Shaping a Nanobody to a Trypanosomatid Serine Protease

The target is a serine protease from the Trypanosomatidae, possibly one domain of a larger protein, and the binder is a nanobody of 114 residues.

Target sequence: MRTHGLAVVPSIVQPSPFLIRAICALYWKDTFLGSCVAIAPSIVVTAGHHYNAVRDDVGDFSVLTRPGHWAAVEYASKDSTYDVVVFWLCEEVTTHTSLRGYLPAVGAQVATVWLSPKPPHDAIVSPGVVIESEAERCVARGTVSMTGSSGAPVVDVFGEHIVGLHLTSNTRDGSRVSGFIPSRKLVSLFAEMWVEHARVLSSA

Starting nanobody sequence: QVQLVETGGGLVQPGGSLRLSCTASGFTSYMGFRTWYRQAPGKQRELVAVINVDIDYTNYTDSVRGRFTISRDNTKNMVYLQMNSLKPEDTAVYYCNVFLSKSWGQGTQVTVSS

A model of the two together, with the target as the first chain:
């Protein structure tokens, strides 16, 4: 907490309950794959490497929402260059958030909010600091990433906004680093997928 | 309640121009996408143009690319569709919308005929 008339800065990231409720568990058949974010009533976004368009049947995927409801996936759009997949669900989910176009600055405090691999998939907050910020890729130091964290939202220090999507974990100079796509780029990728999906529906 | 008001349609000759305007209110989406669709008689409603009000993004269906320009004025909460080099096949009712809203306004009729 700042003490000299400046805005209060929390000592730890505290994700809003609304944001947490938009994080879903991604499944392939009975296997937990990781986290995803519901960005609209029937649309989730996650890491592209969860979905292999050649090998996988999109109908084998489902999401488990925070209130405990299952929704099957009916359509997938993947960008392998940026490692992003968007899933359209067979039914609407009641807990979703919006995705706005942010590019966090170097030095920004962030956290990855990801789901424990074991049911009931409790939310885990892994704080970090942005050390690289580019239009198409950001890097944060200090965020812990483990199996099941790919596709989890990266949130700002106030826990109110998704600023990116966690995709990769690496080690750099002896420290853990997280590679994430900033939400500014994610929104533009989604826009292309959404326009293409609308064209497919019109042609069917 | 999403409320959508489209204006600016009319009768115009081939090669002419029109500017459509859209106001949208009563929605809680934060994604920032605004759209124009059109529906010709006996046809399905089709996406025409997309703009995002937060980031620098526009897209168009191929049949209007280079002729139509979607734009925004965030201070007035307005979205526009500038339609140039109009053709008879552009004749339709034009509708604006916001990200994934299932509510529609009355639309605005654009008629292109000689």

The site on the target combines a helical stretch, including Val187, Phe190, Ala191, Glu192 and Trp194, with a strand and turn around Ala40 and a loop running through Leu99 and Arg100. The nanobody's CDR1 reaches the loop and helix, CDR2 lies mainly along the helix, and CDR3 sits near the target's Ala40. Numbering is sequential along each chain and follows no antibody scheme.

All structures and binding effects here are computed, not measured, and may be mistaken. Each trial mutates the parent, meaning the best nanobody so far.

Introduced into the starting design, S29A and L100Y produce a predicted gain in binding. In CDR3, Leu100 rests against the target's Ala40 and Ile43. The tyrosine that replaces it packs on the target's Ala40, Pro41 and Glu92 and hydrogen-bonds to Ser42 and Glu92. A ring tipped with a hydroxyl appears well suited to this partly nonpolar, partly polar patch. In CDR1, Ala29 only grazes the target's Ser98, while Tyr30 gains a backbone hydrogen bond to the target's Leu99. Neither mutation can take sole credit, and both are carried forward.

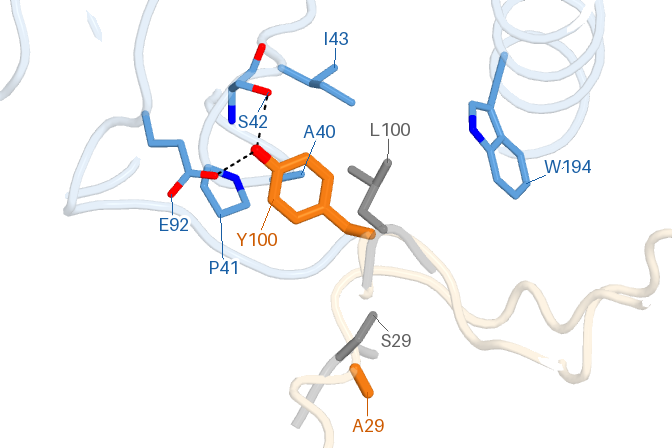
L100Y and S29A with target Ala40, Pro41, Ser42 and Glu92, showing old side chains in gray, new ones in orange and target residues in blue. Each close-up shows one of several predicted models, with close polar atoms joined by dashes; the text goes by what most predictions agree on, which may be fewer bonds.

Judged against this new parent, A29V confers improved binding in the prediction. Valine brushes the target's Ser98 and Arg100, and the binder's Tyr100 picks up packing on the target's Ile43. Such light contacts explain little, though a branched side chain may steady CDR1. Val29 is kept.

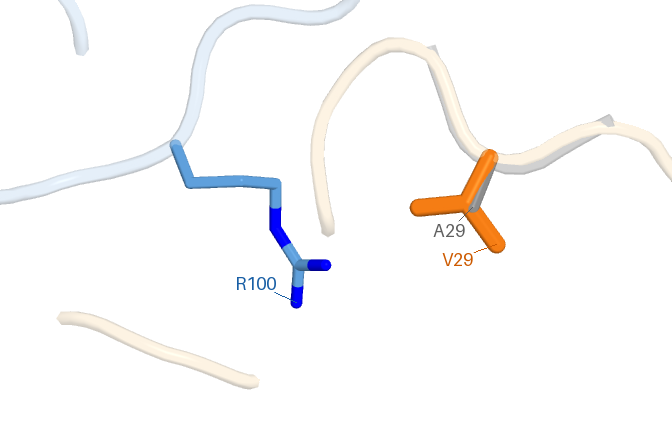
A29V with target Arg100.

The binder bearing M31I, F33L and N52A is predicted to engage the target more tightly than the parent does. In CDR1, Ile31 keeps methionine's contacts with the target's Ile39, Leu99 and Phe190. Leu33 holds the target's Phe190 and Ala191 but gives up Val187 and Trp194, and Ala52 in CDR2 loses a faint touch on that same Val187. Elsewhere, the binder's Tyr30 gains the target's Thr95, and Asp54 hydrogen-bonds to the backbone of the target's Gly101. Compact nonpolar side chains may let the loops settle better. All three mutations pass into the parent.

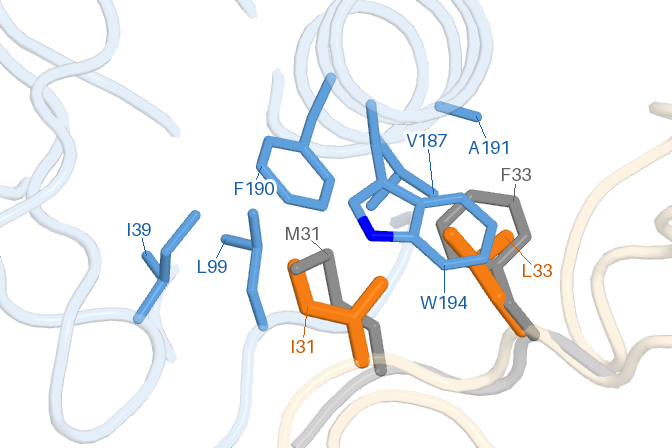
M31I and F33L with target Ile39, Leu99, Val187, Phe190, Ala191 and Trp194.

Where D54N, N59L and Y100R are made, predicted affinity falls steeply. The variant has no reliable docked position, so its contacts cannot be read. In the parent, all three altered residues make hydrogen bonds, including one from Asn59 to the target's Glu92-distant helix residue Glu192, but their shares in the loss cannot be separated. The parent stands.

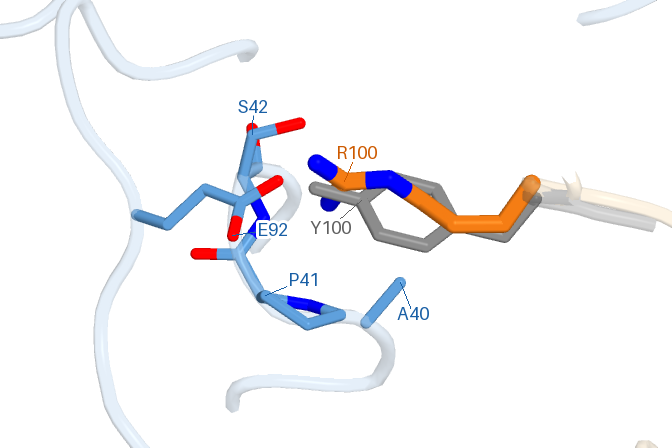
Y100R, with the variant laid onto the parent's pose, near target Ala40, Pro41, Ser42 and Glu92.

The Y30N, F99W and Y100K variant is predicted to bind far less strongly than the parent, and it too finds no convincing placement. In the parent, Tyr30, Phe99 and Tyr100 all press on the target's Ala40. Changing the three rings together plausibly dismantles that cluster.

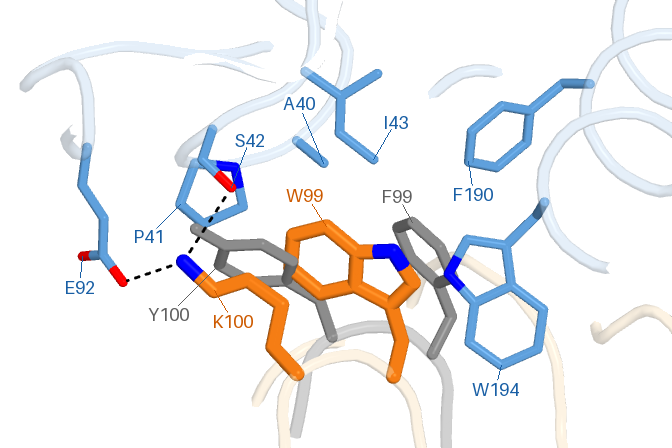
Y100K and F99W with target Ala40, Pro41, Ser42, Glu92, Phe190 and Trp194.

Introduced alone, F99Y produces a predicted loss in binding. The CDR3 ring still packs on the target's Ala40, Phe190 and Trp194, and the new residue hydrogen-bonds to the backbone of the target's Ile39. However, the binder's Tyr30 loses the target's Ala40, Pro41 and Thr95. The added hydroxyl may displace a useful neighbor, so that a new hydrogen bond costs more than it returns.

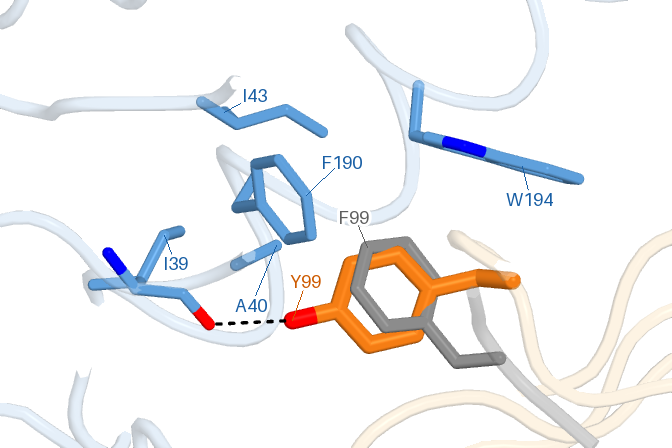
F99Y with target Ile39, Ala40, Ile43, Phe190 and Trp194.

Judged against the parent, V29G, I31K and Y100Q confer greatly diminished binding in the model. Gly29 makes no steady contact, and Lys31 leaves isoleucine's nonpolar patch to lie against the target's Arg100. Gln100 retains only the target's Ala40, with none of tyrosine's hydrogen bonds. Both CDR1 and CDR3 seem to lose their hold.

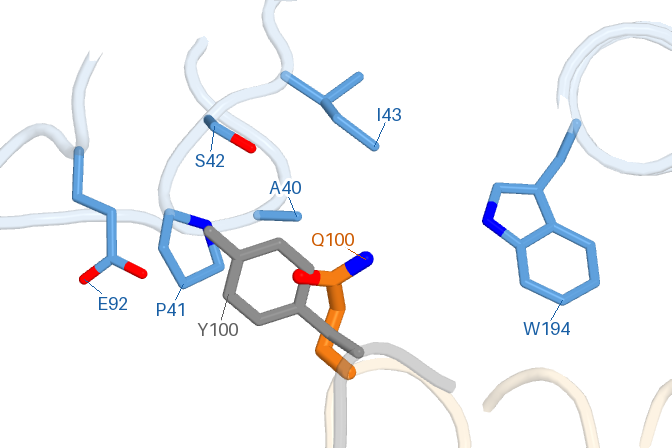
Y100Q with target Ala40, Pro41, Ser42 and Glu92.

The binder bearing Y30T, I31K and D54R is expected to engage the target far less tightly than the parent does. No dependable complex emerges. The mutations remove CDR1's ring and its nonpolar neighbor and place positive charges near the target's Arg100, any of which could be costly.

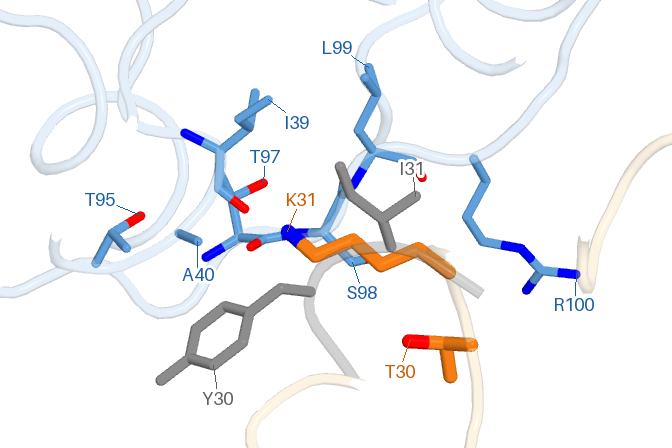
I31K and Y30T, with the variant laid onto the parent's pose, near target Ile39, Ala40, Thr95, Leu99 and Arg100.

Where V29T, I31W and G32F are made in CDR1, computed affinity slips. Thr29 forms a backbone hydrogen bond to the target's Ser98, and Phe32 packs on the target's Leu99, Val187 and Phe190. Yet Trp31 finds no steady contact, and Tyr30 loses its backbone bond to the target's Leu99. The patch probably cannot take this much bulk without rearranging the loop.

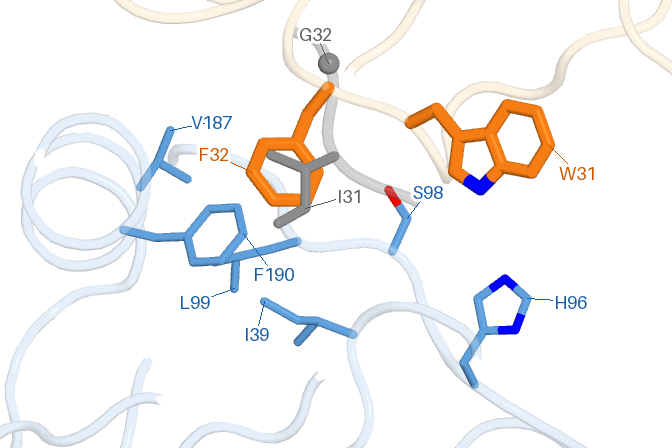
G32F and I31W with target Ile39, Ser98, Leu99, Val187 and Phe190.

The Y57I variant is predicted to bind less strongly than the parent. In CDR2, Tyr57 lies across the target's Ser188, Ala191 and Glu192 and hydrogen-bonds to the glutamate. Isoleucine only skims Ser188, and the binder's Asn59 also loses its bond to Glu192. This polar stretch of helix seems to need tyrosine's reach and hydroxyl.

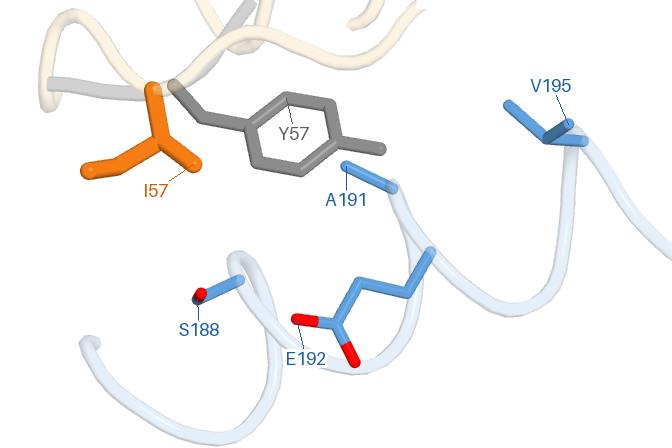
Y57I with target Ser188, Ala191, Glu192 and Val195.

Introduced into the parent, L33F and T35S produce a predicted loss in binding. The restored Phe33 regains the target's Val187 and Trp194 but drops Ala191, while Ser35 keeps threonine's contact with Trp194. The binder's Tyr30 again leaves the target's Ala40, Pro41 and Thr95. The larger ring may shift CDR1, although the serine could also contribute.

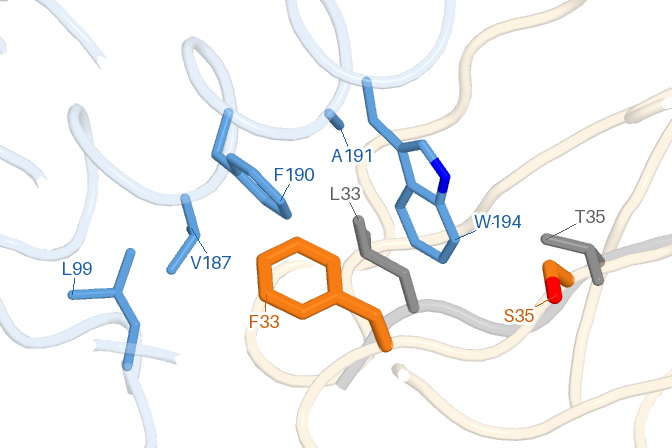
L33F and T35S with target Val187, Phe190, Ala191 and Trp194.

Judged against the parent, L33K and Y100K confer sharply diminished predicted binding. The variant cannot be placed with confidence. Lysine at 33 would bring a charge to the target's nonpolar Phe190 and Ala191, and lysine at 100 removes the ring beside the target's Pro41, so either could be responsible.

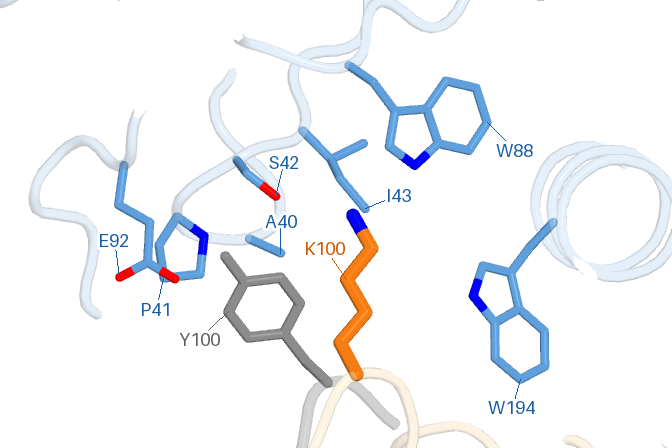
Y100K, with the variant laid onto the parent's pose, near target Ala40, Pro41, Ser42 and Glu92.

The binder bearing Y30D is modelled as engaging the target less tightly than the parent does. Asp30 forms a salt bridge with the target's Arg100 but gives up tyrosine's packing on Ala40, Pro41 and Thr95 and its backbone bond to Leu99. The binder's Val29 takes over some of the packing. An exposed ion pair, competing with water, is apparently a poor exchange for the ring.

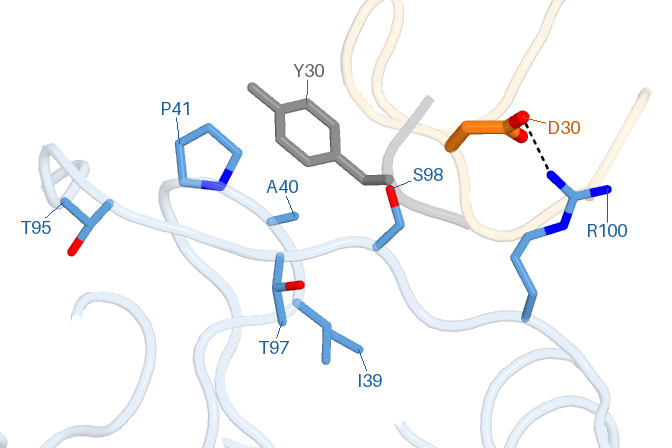
Y30D with target Ala40, Pro41, Thr95 and Arg100.

Where Y30R and I31T are made, predicted affinity drops heavily. Neither new residue keeps steady contact with the target, and the binder's Tyr100 loses its hydrogen bonds to the target's Ser42. This suggests that CDR1 packing also helps hold CDR3 in place.

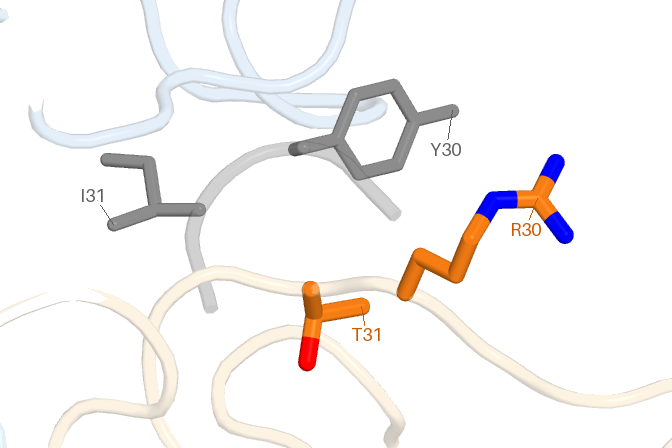
Y30R and I31T, with the parent laid onto the variant's pose and no target residue near enough to draw.

The D56G, Y57H and Y100L variant is expected to bind less strongly than the parent. Position 56 has no steady contact before or after. His57 keeps a hydrogen bond to the target's Glu192 but no longer covers Ala191. Leu100 packs only on the target's Ile43 and has no hydroxyl to offer Ser42 or Glu92, which likely accounts for part of the loss.

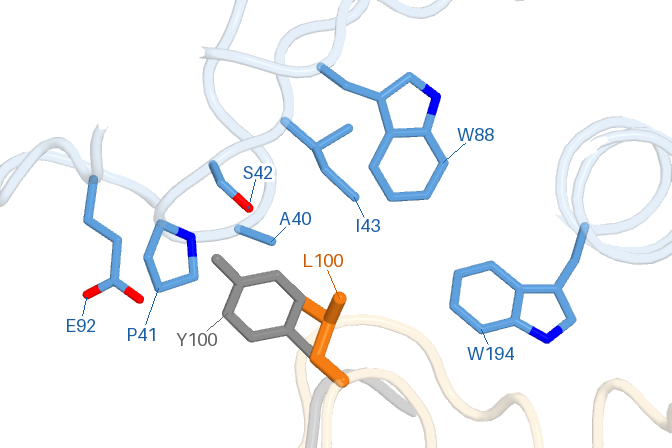
Y100L with target Ala40, Pro41, Ser42, Ile43 and Glu92.

Introduced alone, Y100R produces a large predicted loss in binding. Arginine forms a salt bridge with the target's Glu92 and still contacts Pro41 and Ser42, but it loses Ala40 and the bond to the Ser42 backbone. The binder's Phe99 also parts from the target's Ala40, and Ile31 from the target's Leu99. Complementary charge seemingly cannot replace a rigid ring that supports its neighbors.

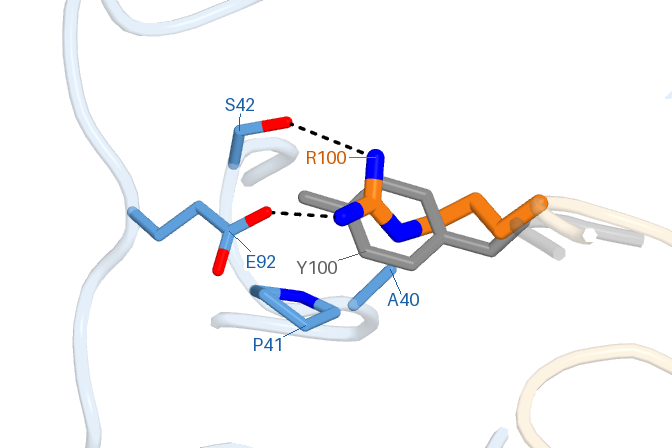
Y100R with target Ala40, Pro41, Ser42 and Glu92.

Judged against the parent, N59H confers essentially no change in predicted binding. Histidine keeps this CDR2 position's packing on the target's Val195 but loses the hydrogen bond to Glu192, which therefore appears dispensable. The parent retains Asn59.

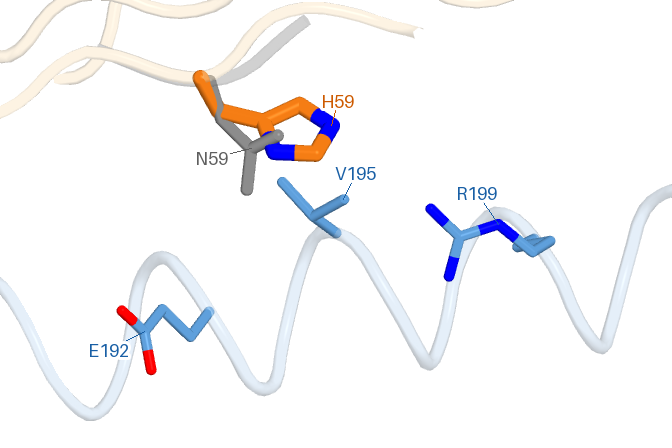
N59H with target Glu192, Val195 and Arg199.

The binder bearing V29T and Y100D is predicted to engage the target less tightly than the parent does. Thr29 grazes the target's Ser98 much as valine does. Asp100 abandons tyrosine's contacts and merely brushes the target's Trp194. It is probably too short for the patch and may be repelled by the target's Glu92.

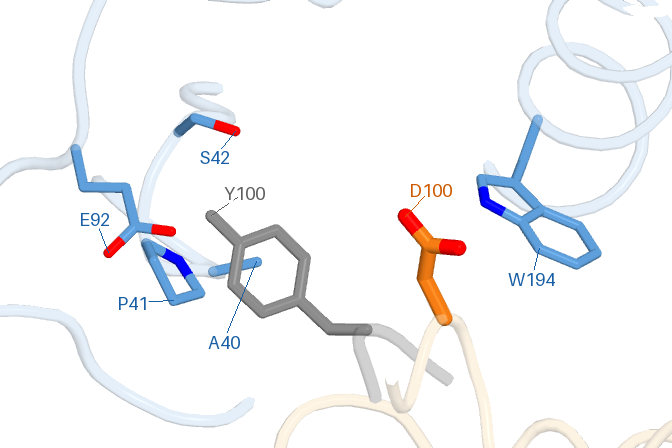
Y100D with target Ala40, Pro41, Ser42, Glu92 and Trp194.

The best design overall is the one from the third trial, with Val29, Ile31, Leu33, Ala52 and Tyr100. It is predicted to bind far better than the starting nanobody, through a confidently modelled interface.

Final nanobody sequence: QVQLVETGGGLVQPGGSLRLSCTASGFTVYIGLRTWYRQAPGKQRELVAVIAVDIDYTNYTDSVRGRFTISRDNTKNMVYLQMNSLKPEDTAVYYCNVFYSKSWGQGTQVTVSS

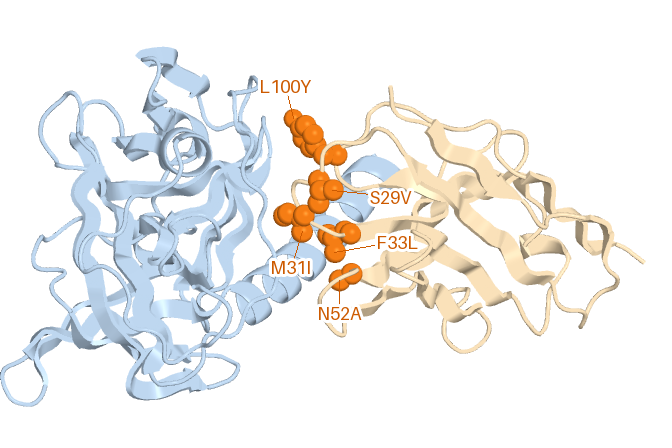
The final complex, with the target in pale blue, the binder in pale orange and side chains that differ from the start as orange spheres.

Against this target, the predictions favor aromatic rings gathered around its Ala40: the binder's Tyr30, which also holds the target's Leu99 backbone, the binder's Phe99, and the binder's Tyr100, which hydrogen-bonds to the target's Ser42 and Glu92. They favor medium nonpolar side chains at binder positions 31 and 33, against the target's Phe190, and valine over alanine at 29. Along the helix they favor tyrosine at 57, bonded to the target's Glu192, while 59 accepts asparagine or histidine. The binder's Thr35, Leu47, Val50 and Ile55 add packing on the helix, and its Asp54 and Lys102 add polar links to the target's Gly101 and Glu92, although none of these is tested alone.

The predictions argue against trading the ring at 30 or 100 for a charge, even one that makes a salt bridge, and against adding a hydroxyl at 99. On the weaker evidence of combined mutations, they also discourage lysine or extra bulk at positions 31 and 33.